# A minibinder against ribonuclease H

Our starting design was a 66-residue minibinder with three helices, set against ribonuclease H from Rhodopirellula baltica.

The target: MTDSKTEAAFKPVELYTDGACSGNPGPGGWAFVLRCPRTLKEIQRSGGQPHTTNNQMELMAVIRGLEALKEPCAVDLYSDSKYVGQGMSSWMAGWKSRGWKRKDGSKLVPVKNVELWQELDQQMQAHRVTYHHVKGHAGHTENELCDKLAVAAYQQYL

The starting binder: MITPEERERLEKIVSALEDEVYGLFEKGIPLPDYTRTIEILQAKLNGTDDPAYRSLLKRAINARDV

The predicted pose of the binder on its target:
């Protein structure tokens, strides 16, 4: 039988993220909300970049949210990005095994946004992250806040 | 303004687009060109600031850009 380690006590946290861009490429912003479900304390952060894409800002929001954690956590991630979700849950395993390449027809091509995916992979090694898809923002107050914060964050570059 | 009925139709279109793109991408099959589809969605959303409608366009762009 394989050894099973005693269950590690990972601190539970909720992470809500969103990215936004004025153009694509163009000025964009990311935002996250981290919440401890046991105390309801929150951290809200955002940032902007003058030349970026929606997918890059979606990834950045998750990376910055996980970076803010001071210890290993069990993270419930809420995002409306299927790009982030599919990459984390399915695609990255194959990409890593092929040196961050993917099949594109008969060719093997570099994965787009590879540096951001590599940063995310490092964060996911430190934490236990479970992705939860949010369909749009209707009824998801925290993701609506992240949208507003992300949009506000890129206004300085218009 | 986009009617609720048109919003539902756009949701189905964007969902089908996402399913197609992510499915083809995952299988390593080259993607069709979605430039015209994105242009049409942008034109339909011109003049609206409703976050739900902006989300539809964002989802379509994110899928195209994998």

Helix 1 laid Y22 and F25 on a largely aromatic patch of the target, around Y83, W91 and W95. Helix 3 pointed K58 into the target's acidic cluster of D18, E58 and D80, and the binder's last residue, V66, rested on target Y83. Every structure and every change in binding here was computed, and none was measured.

## Helix 3 and the tail

We begin with I to A at position 61, a swap predicted to be tolerated. In helix 3, I61 had leaned on target N24, while alanine only grazed N24 and N54. That packing apparently contributed little. The starting design remained the running best.

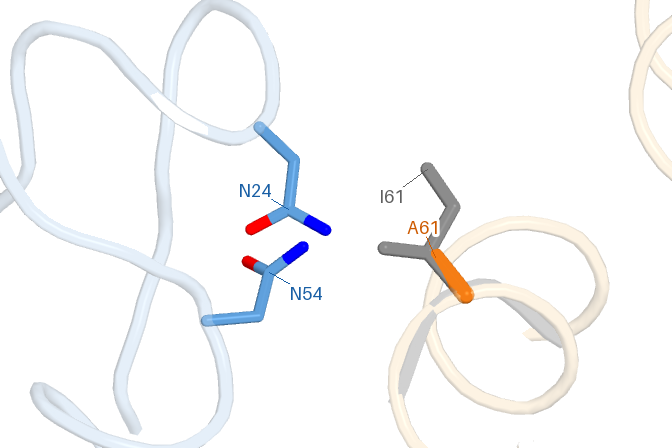
I to A at position 61 beside target N24 and N54, with the old side chain gray, the new one orange and target residues blue. In every panel, a dashed line is a polar contact in that particular model; the text follows the consensus of the predictions, so the two can differ.

At the tail, V to E at position 66 was predicted to be severely damaging. Valine had packed against target Y83, and with glutamate the binder had no reliable placement. A charged group is plausibly a poor partner for that aromatic ring.

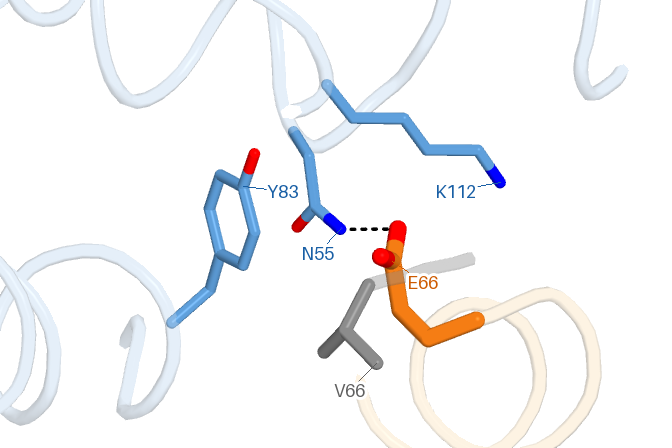
V to E at position 66, with target N55, Y83 and K112.

The next design combined A to E at position 43 with N to R at position 62, and it was predicted to be advantageous. Position 43, in helix 2, made no lasting contact either way. N62 had engaged only target N55. Arginine kept that backbone hydrogen bond, packed along target N54 and S81, and formed salt bridges with E58 and D80, also bonding to the D80 backbone. A long, positive side chain suits an acidic pocket, although the two swaps were never separated. Both were carried forward in the new running best.

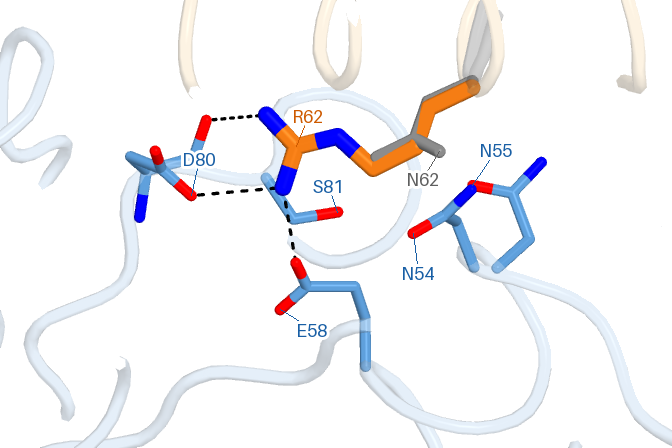
N to R at position 62, with target N54, N55, E58, D80 and S81.

## The aromatic patch and the charged contacts

Pairing Y to E at position 22 with P to I at position 30 was predicted to be highly damaging. Y22 had sat against target K82, Y83 and W91, and P30, in the following loop, against D104 and G105. No dependable pose remained. Losing the ring, loosening the loop, or both could have been responsible.

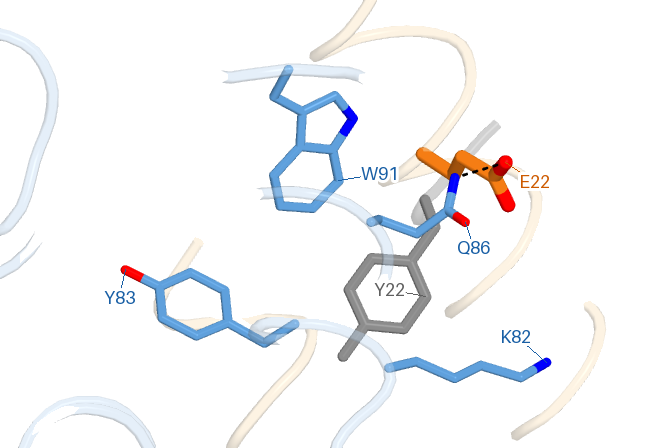
Y to E at position 22, with target K82, Y83, Q86 and W91.

R to K at position 62, together with D to N at position 65, was also predicted to be very damaging. Lysine kept the salt bridges to target E58 and D80, but lost the packing on D80 and S81 and the bond to the D80 backbone. N65 gave up aspartate's hydrogen bonds with target N24 and K112. Binder K58 gained a salt bridge to target D147, yet keeping positive charge in the pocket was evidently not enough.

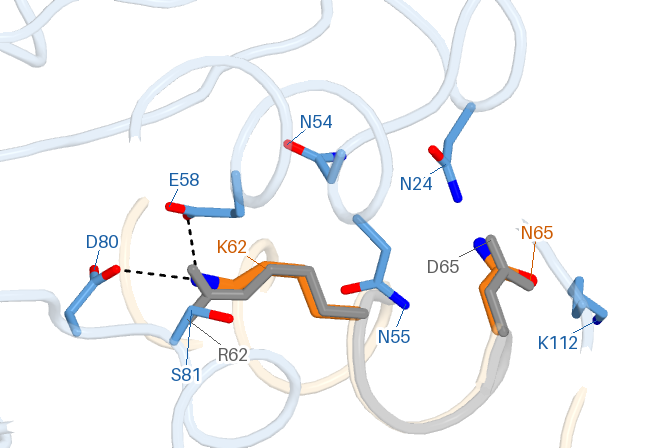
R to K at position 62 and D to N at position 65, with target N24, N54, N55, E58, D80, S81 and K112.

For E to F at position 18, the prediction was again severely damaging. This helix 1 glutamate had formed a salt bridge with target K82, whereas phenylalanine could only lie against it. Despite new hydrogen bonds from binder Y22 and E26, the charge pair seems to have been worth more.

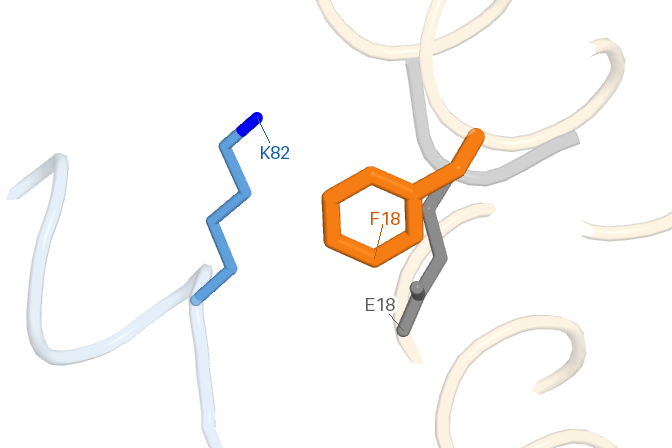
E to F at position 18, with target K82.

Another design took Y to Q at position 22 and F to L at position 25, and proved heavily damaging in the prediction. F25 had packed against target W91, W95 and R102, next to Y22. With both rings gone, the binder found no convincing position. The patch probably favors broad, flat side chains, though we cannot divide the loss between them.

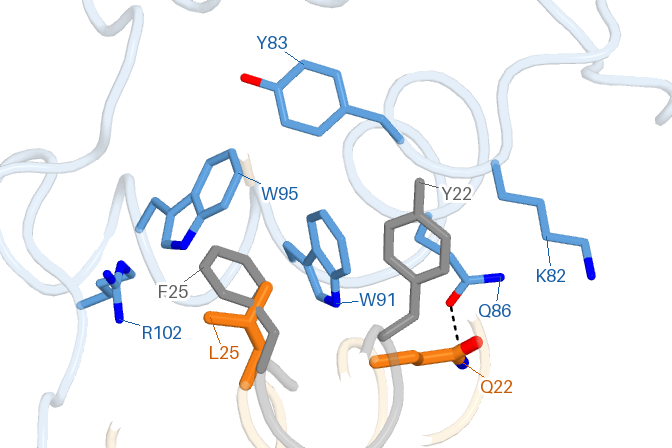
Y to Q at position 22 and F to L at position 25, with target K82, Y83, Q86, W91, W95 and R102.

## The margins of the interface

K to I at position 44 with R to G at position 64 was predicted to be greatly damaging. K44, in helix 2, had no steady partner on the target, and R64 merely brushed target N24, yet the pose became uncertain. The contacts do not explain this. Glycine may have weakened the end of helix 3.

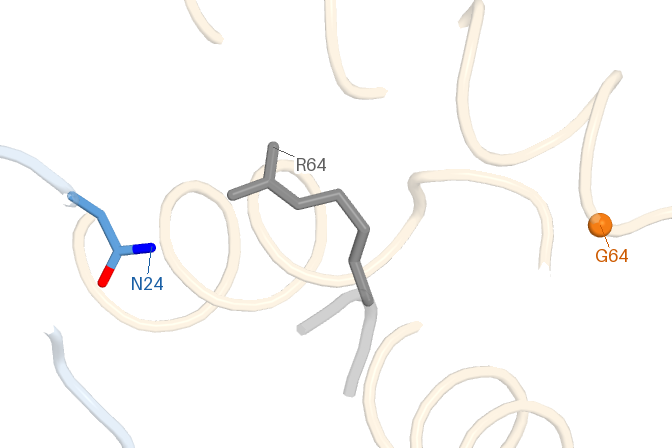
R to G at position 64, laid onto the earlier design's pose, with target N24.

Then came L to R at position 24 and Y to L at position 53, predicted to be advantageous. Neither position, in helices 1 and 3 respectively, held a stable contact with the target before or after, so any benefit was presumably indirect. This design became the running best, with both swaps kept.

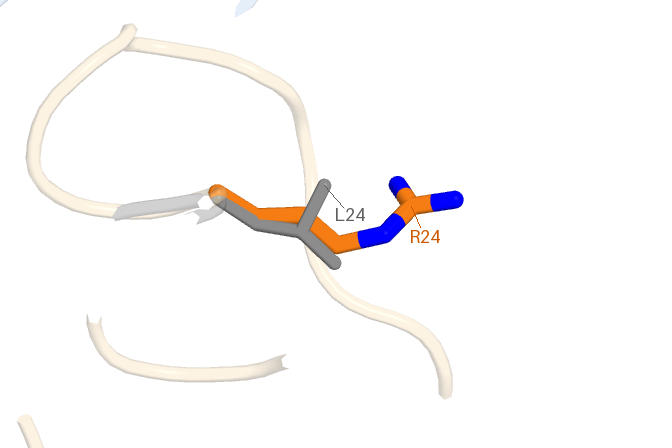
L to R at position 24, with no target residue close enough to be drawn.

## The tail and the rim

Back at the tail, V to A at position 66 was predicted to be damaging. Alanine still touched target Y83, but offered less nonpolar surface, which may account for the loss. Elsewhere, binder R54 lost its salt bridge to target D147, while binder D65 gained a backbone hydrogen bond to target K112.

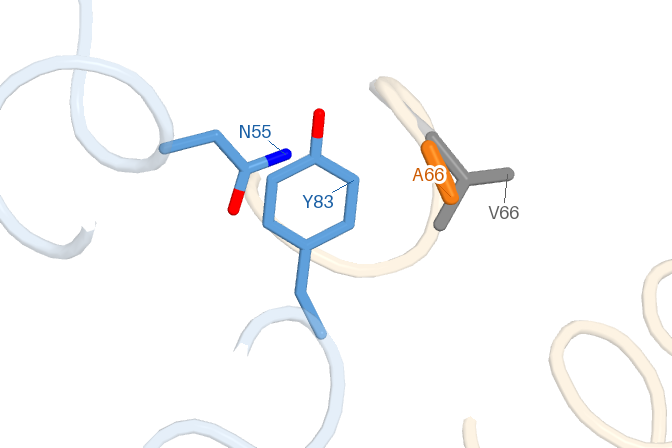
V to A at position 66, with target N55 and Y83.

The prediction for D to N at position 19 with E to Q at position 26 was that the pair was tolerated. Position 19 only skimmed target K82 in either form. Q26 kept glutamate's packing on target W91 and added a hydrogen bond to S90. Neither helix 1 charge appeared essential, and the running best stayed as it was.

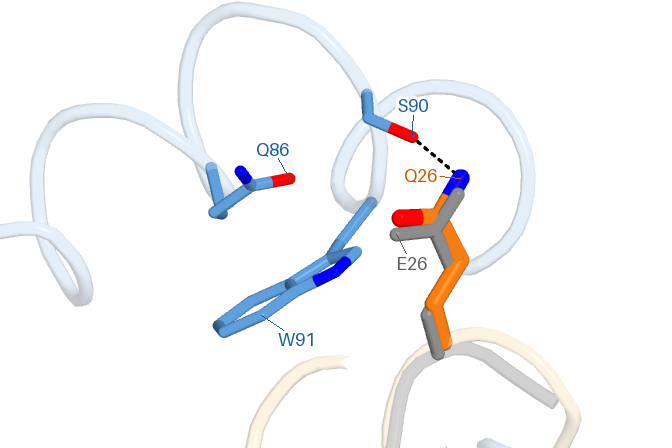
E to Q at position 26, with target Q86, S90 and W91.

E to Y at position 26 with V to E at position 66 was predicted to be severely damaging. The old residues had packed on target W91 and Y83 respectively, and the new design had no trustworthy pose. E66 had already done this alone, so we learn little about tyrosine.

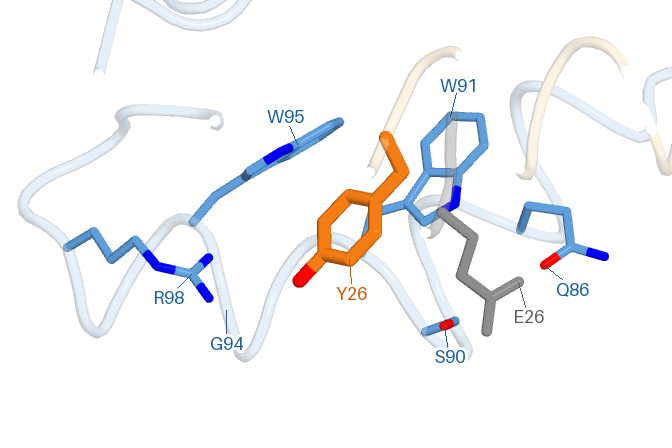
E to Y at position 26, with target Q86, S90, W91, G94, W95 and R98.

In the loop after helix 1, I to K at position 29 was predicted to be advantageous. Both residues made only glancing contact with target D104, so lysine's attraction to that acid is at most a possible reason. The visible changes lay elsewhere. Binder Y22 and E26 gained hydrogen bonds to the target's Y83 backbone and W91, and binder E18 packed on target K82 again, while binder P30 and K58 shed some contacts. K29 joined the running best.

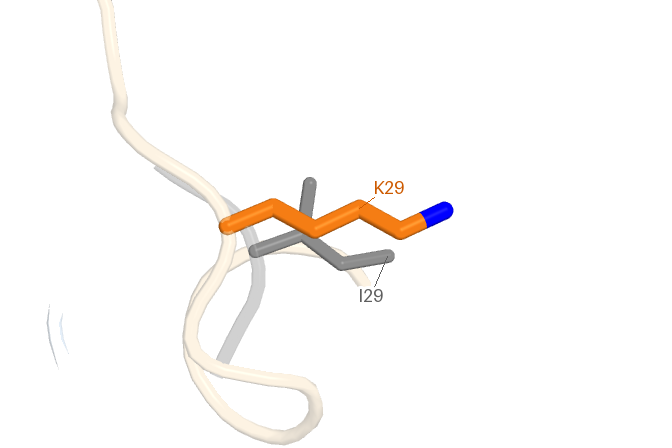
I to K at position 29, with no target residue close enough to be drawn.

At the start of helix 3, P to Y at position 51 was predicted to be damaging. Proline had touched target E144, and tyrosine spread onto G136, N143 and D147 as well. But binder E18, Y22 and P30 all lost contacts, as though the larger ring had shifted the binder. Notice that extra contact in one place did not improve the whole.

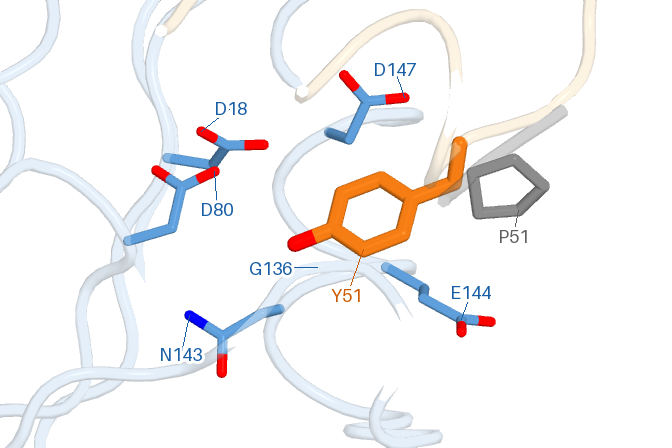
P to Y at position 51, with target D18, D80, G136, N143, E144 and D147.

## The acidic pocket and the target's K82

R to Y at position 62 was predicted to be damaging. Tyrosine kept the backbone bond to target N55 and packed on N24 and N54, but left E58, D80 and S81. Binder Y22 also came away from target Y83. The rigid ring seemed unable to follow arginine into the pocket.

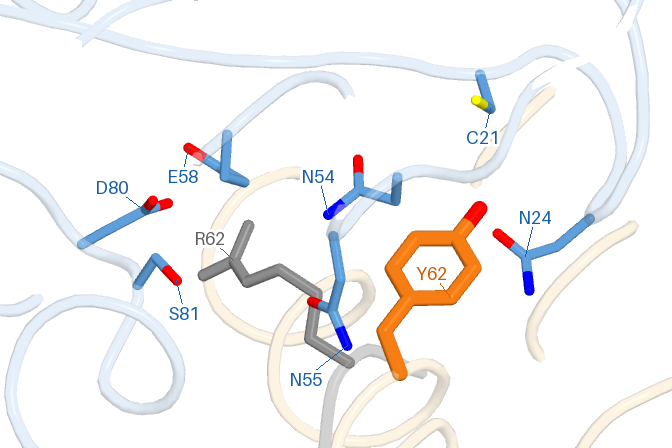
R to Y at position 62, with target C21, N24, N54, N55, E58, D80 and S81.

A design with R to L at position 62 and V to P at position 66 was predicted to be tolerated. Leucine made no salt bridges, but still packed on target N54, N55, E58 and S81. Proline kept the packing on target Y83 and added a hydrogen bond to it through the backbone, while binder K58 traded target D147 for E58. These changes may have offset one another, or fit at position 62 may matter as much as charge. The running best kept R62 and V66.

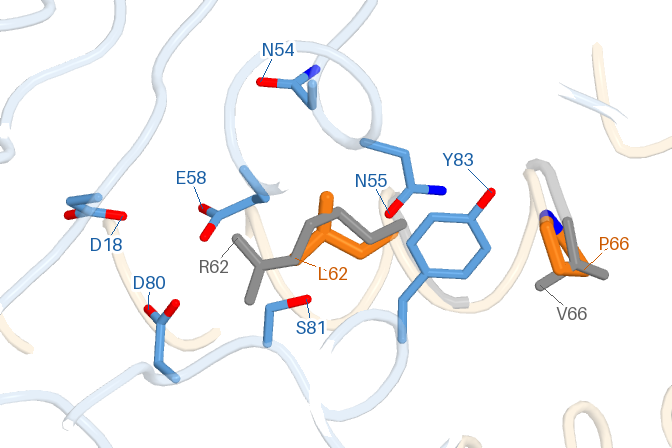
R to L at position 62 and V to P at position 66, with target D18, N54, N55, E58, D80, S81 and Y83.

With E to V at position 18, the predicted effect was damaging. Glutamate had both packed on target K82 and paired with its charge, and valine hardly reached it. As with phenylalanine, the missing salt bridge was the likely cost.

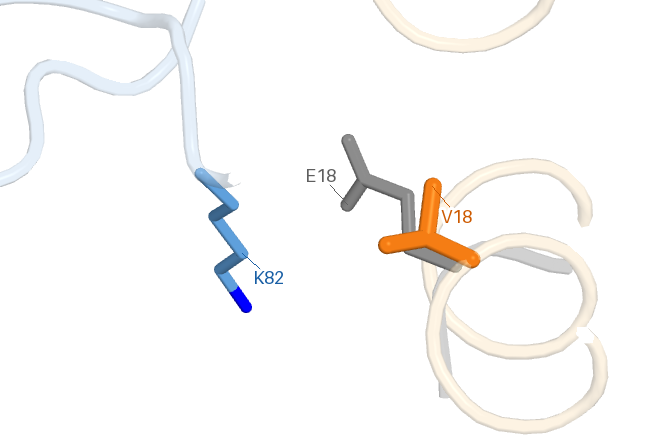
E to V at position 18, with target K82.

L to N at position 45 with K to S at position 58 was predicted to be damaging too. L45, in helix 2, had lightly touched target C21 and N54, and asparagine made no steady contact. K58 had bridged to target D18 and D147 and bonded to the G19 backbone, whereas the short serine only hydrogen-bonded to N54. Losing that reach and charge probably hurt, though the swap was not tested alone.

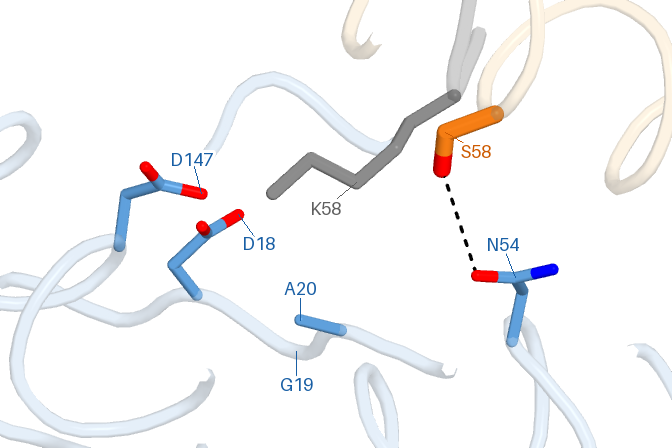
K to S at position 58, with target D18, G19, A20, N54 and D147.

## The whole interface

The best design overall carried R24, K29, E43, L53 and R62. It was predicted to bind far better than the start, with a confidently modelled interface.

Its sequence: MITPEERERLEKIVSALEDEVYGRFEKGKPLPDYTRTIEILQEKLNGTDDPALRSLLKRAIRARDV

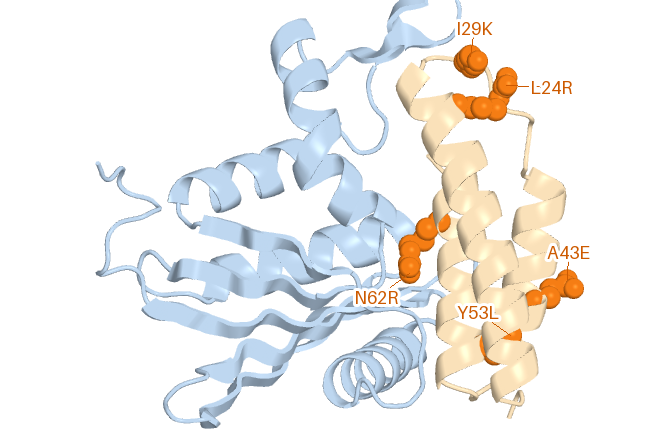
The final complex, with the target pale blue, the binder pale orange and the side chains that differ from the start as orange spheres.

So what did this target want from a binder? The predictions favored aromatic rings at binder positions 22 and 25 against the target's Y83, W91 and W95, and an acid at position 18 facing target K82. They favored long, positive side chains in the acidic pocket, with lysine at position 58 and arginine at 62, although leucine at 62 was tolerated alongside proline at 66. They also favored keeping binder D65 by target N24 and K112, and a nonpolar residue larger than alanine at position 66. Positions 19, 26 and 61 accepted the milder swaps tried there.

The predictions argued against glutamate at position 66, nonpolar residues at 18, and tyrosine at 51 or 62. Glycine at 64 and serine at 58 also looked worth avoiding, though each was seen only alongside another swap.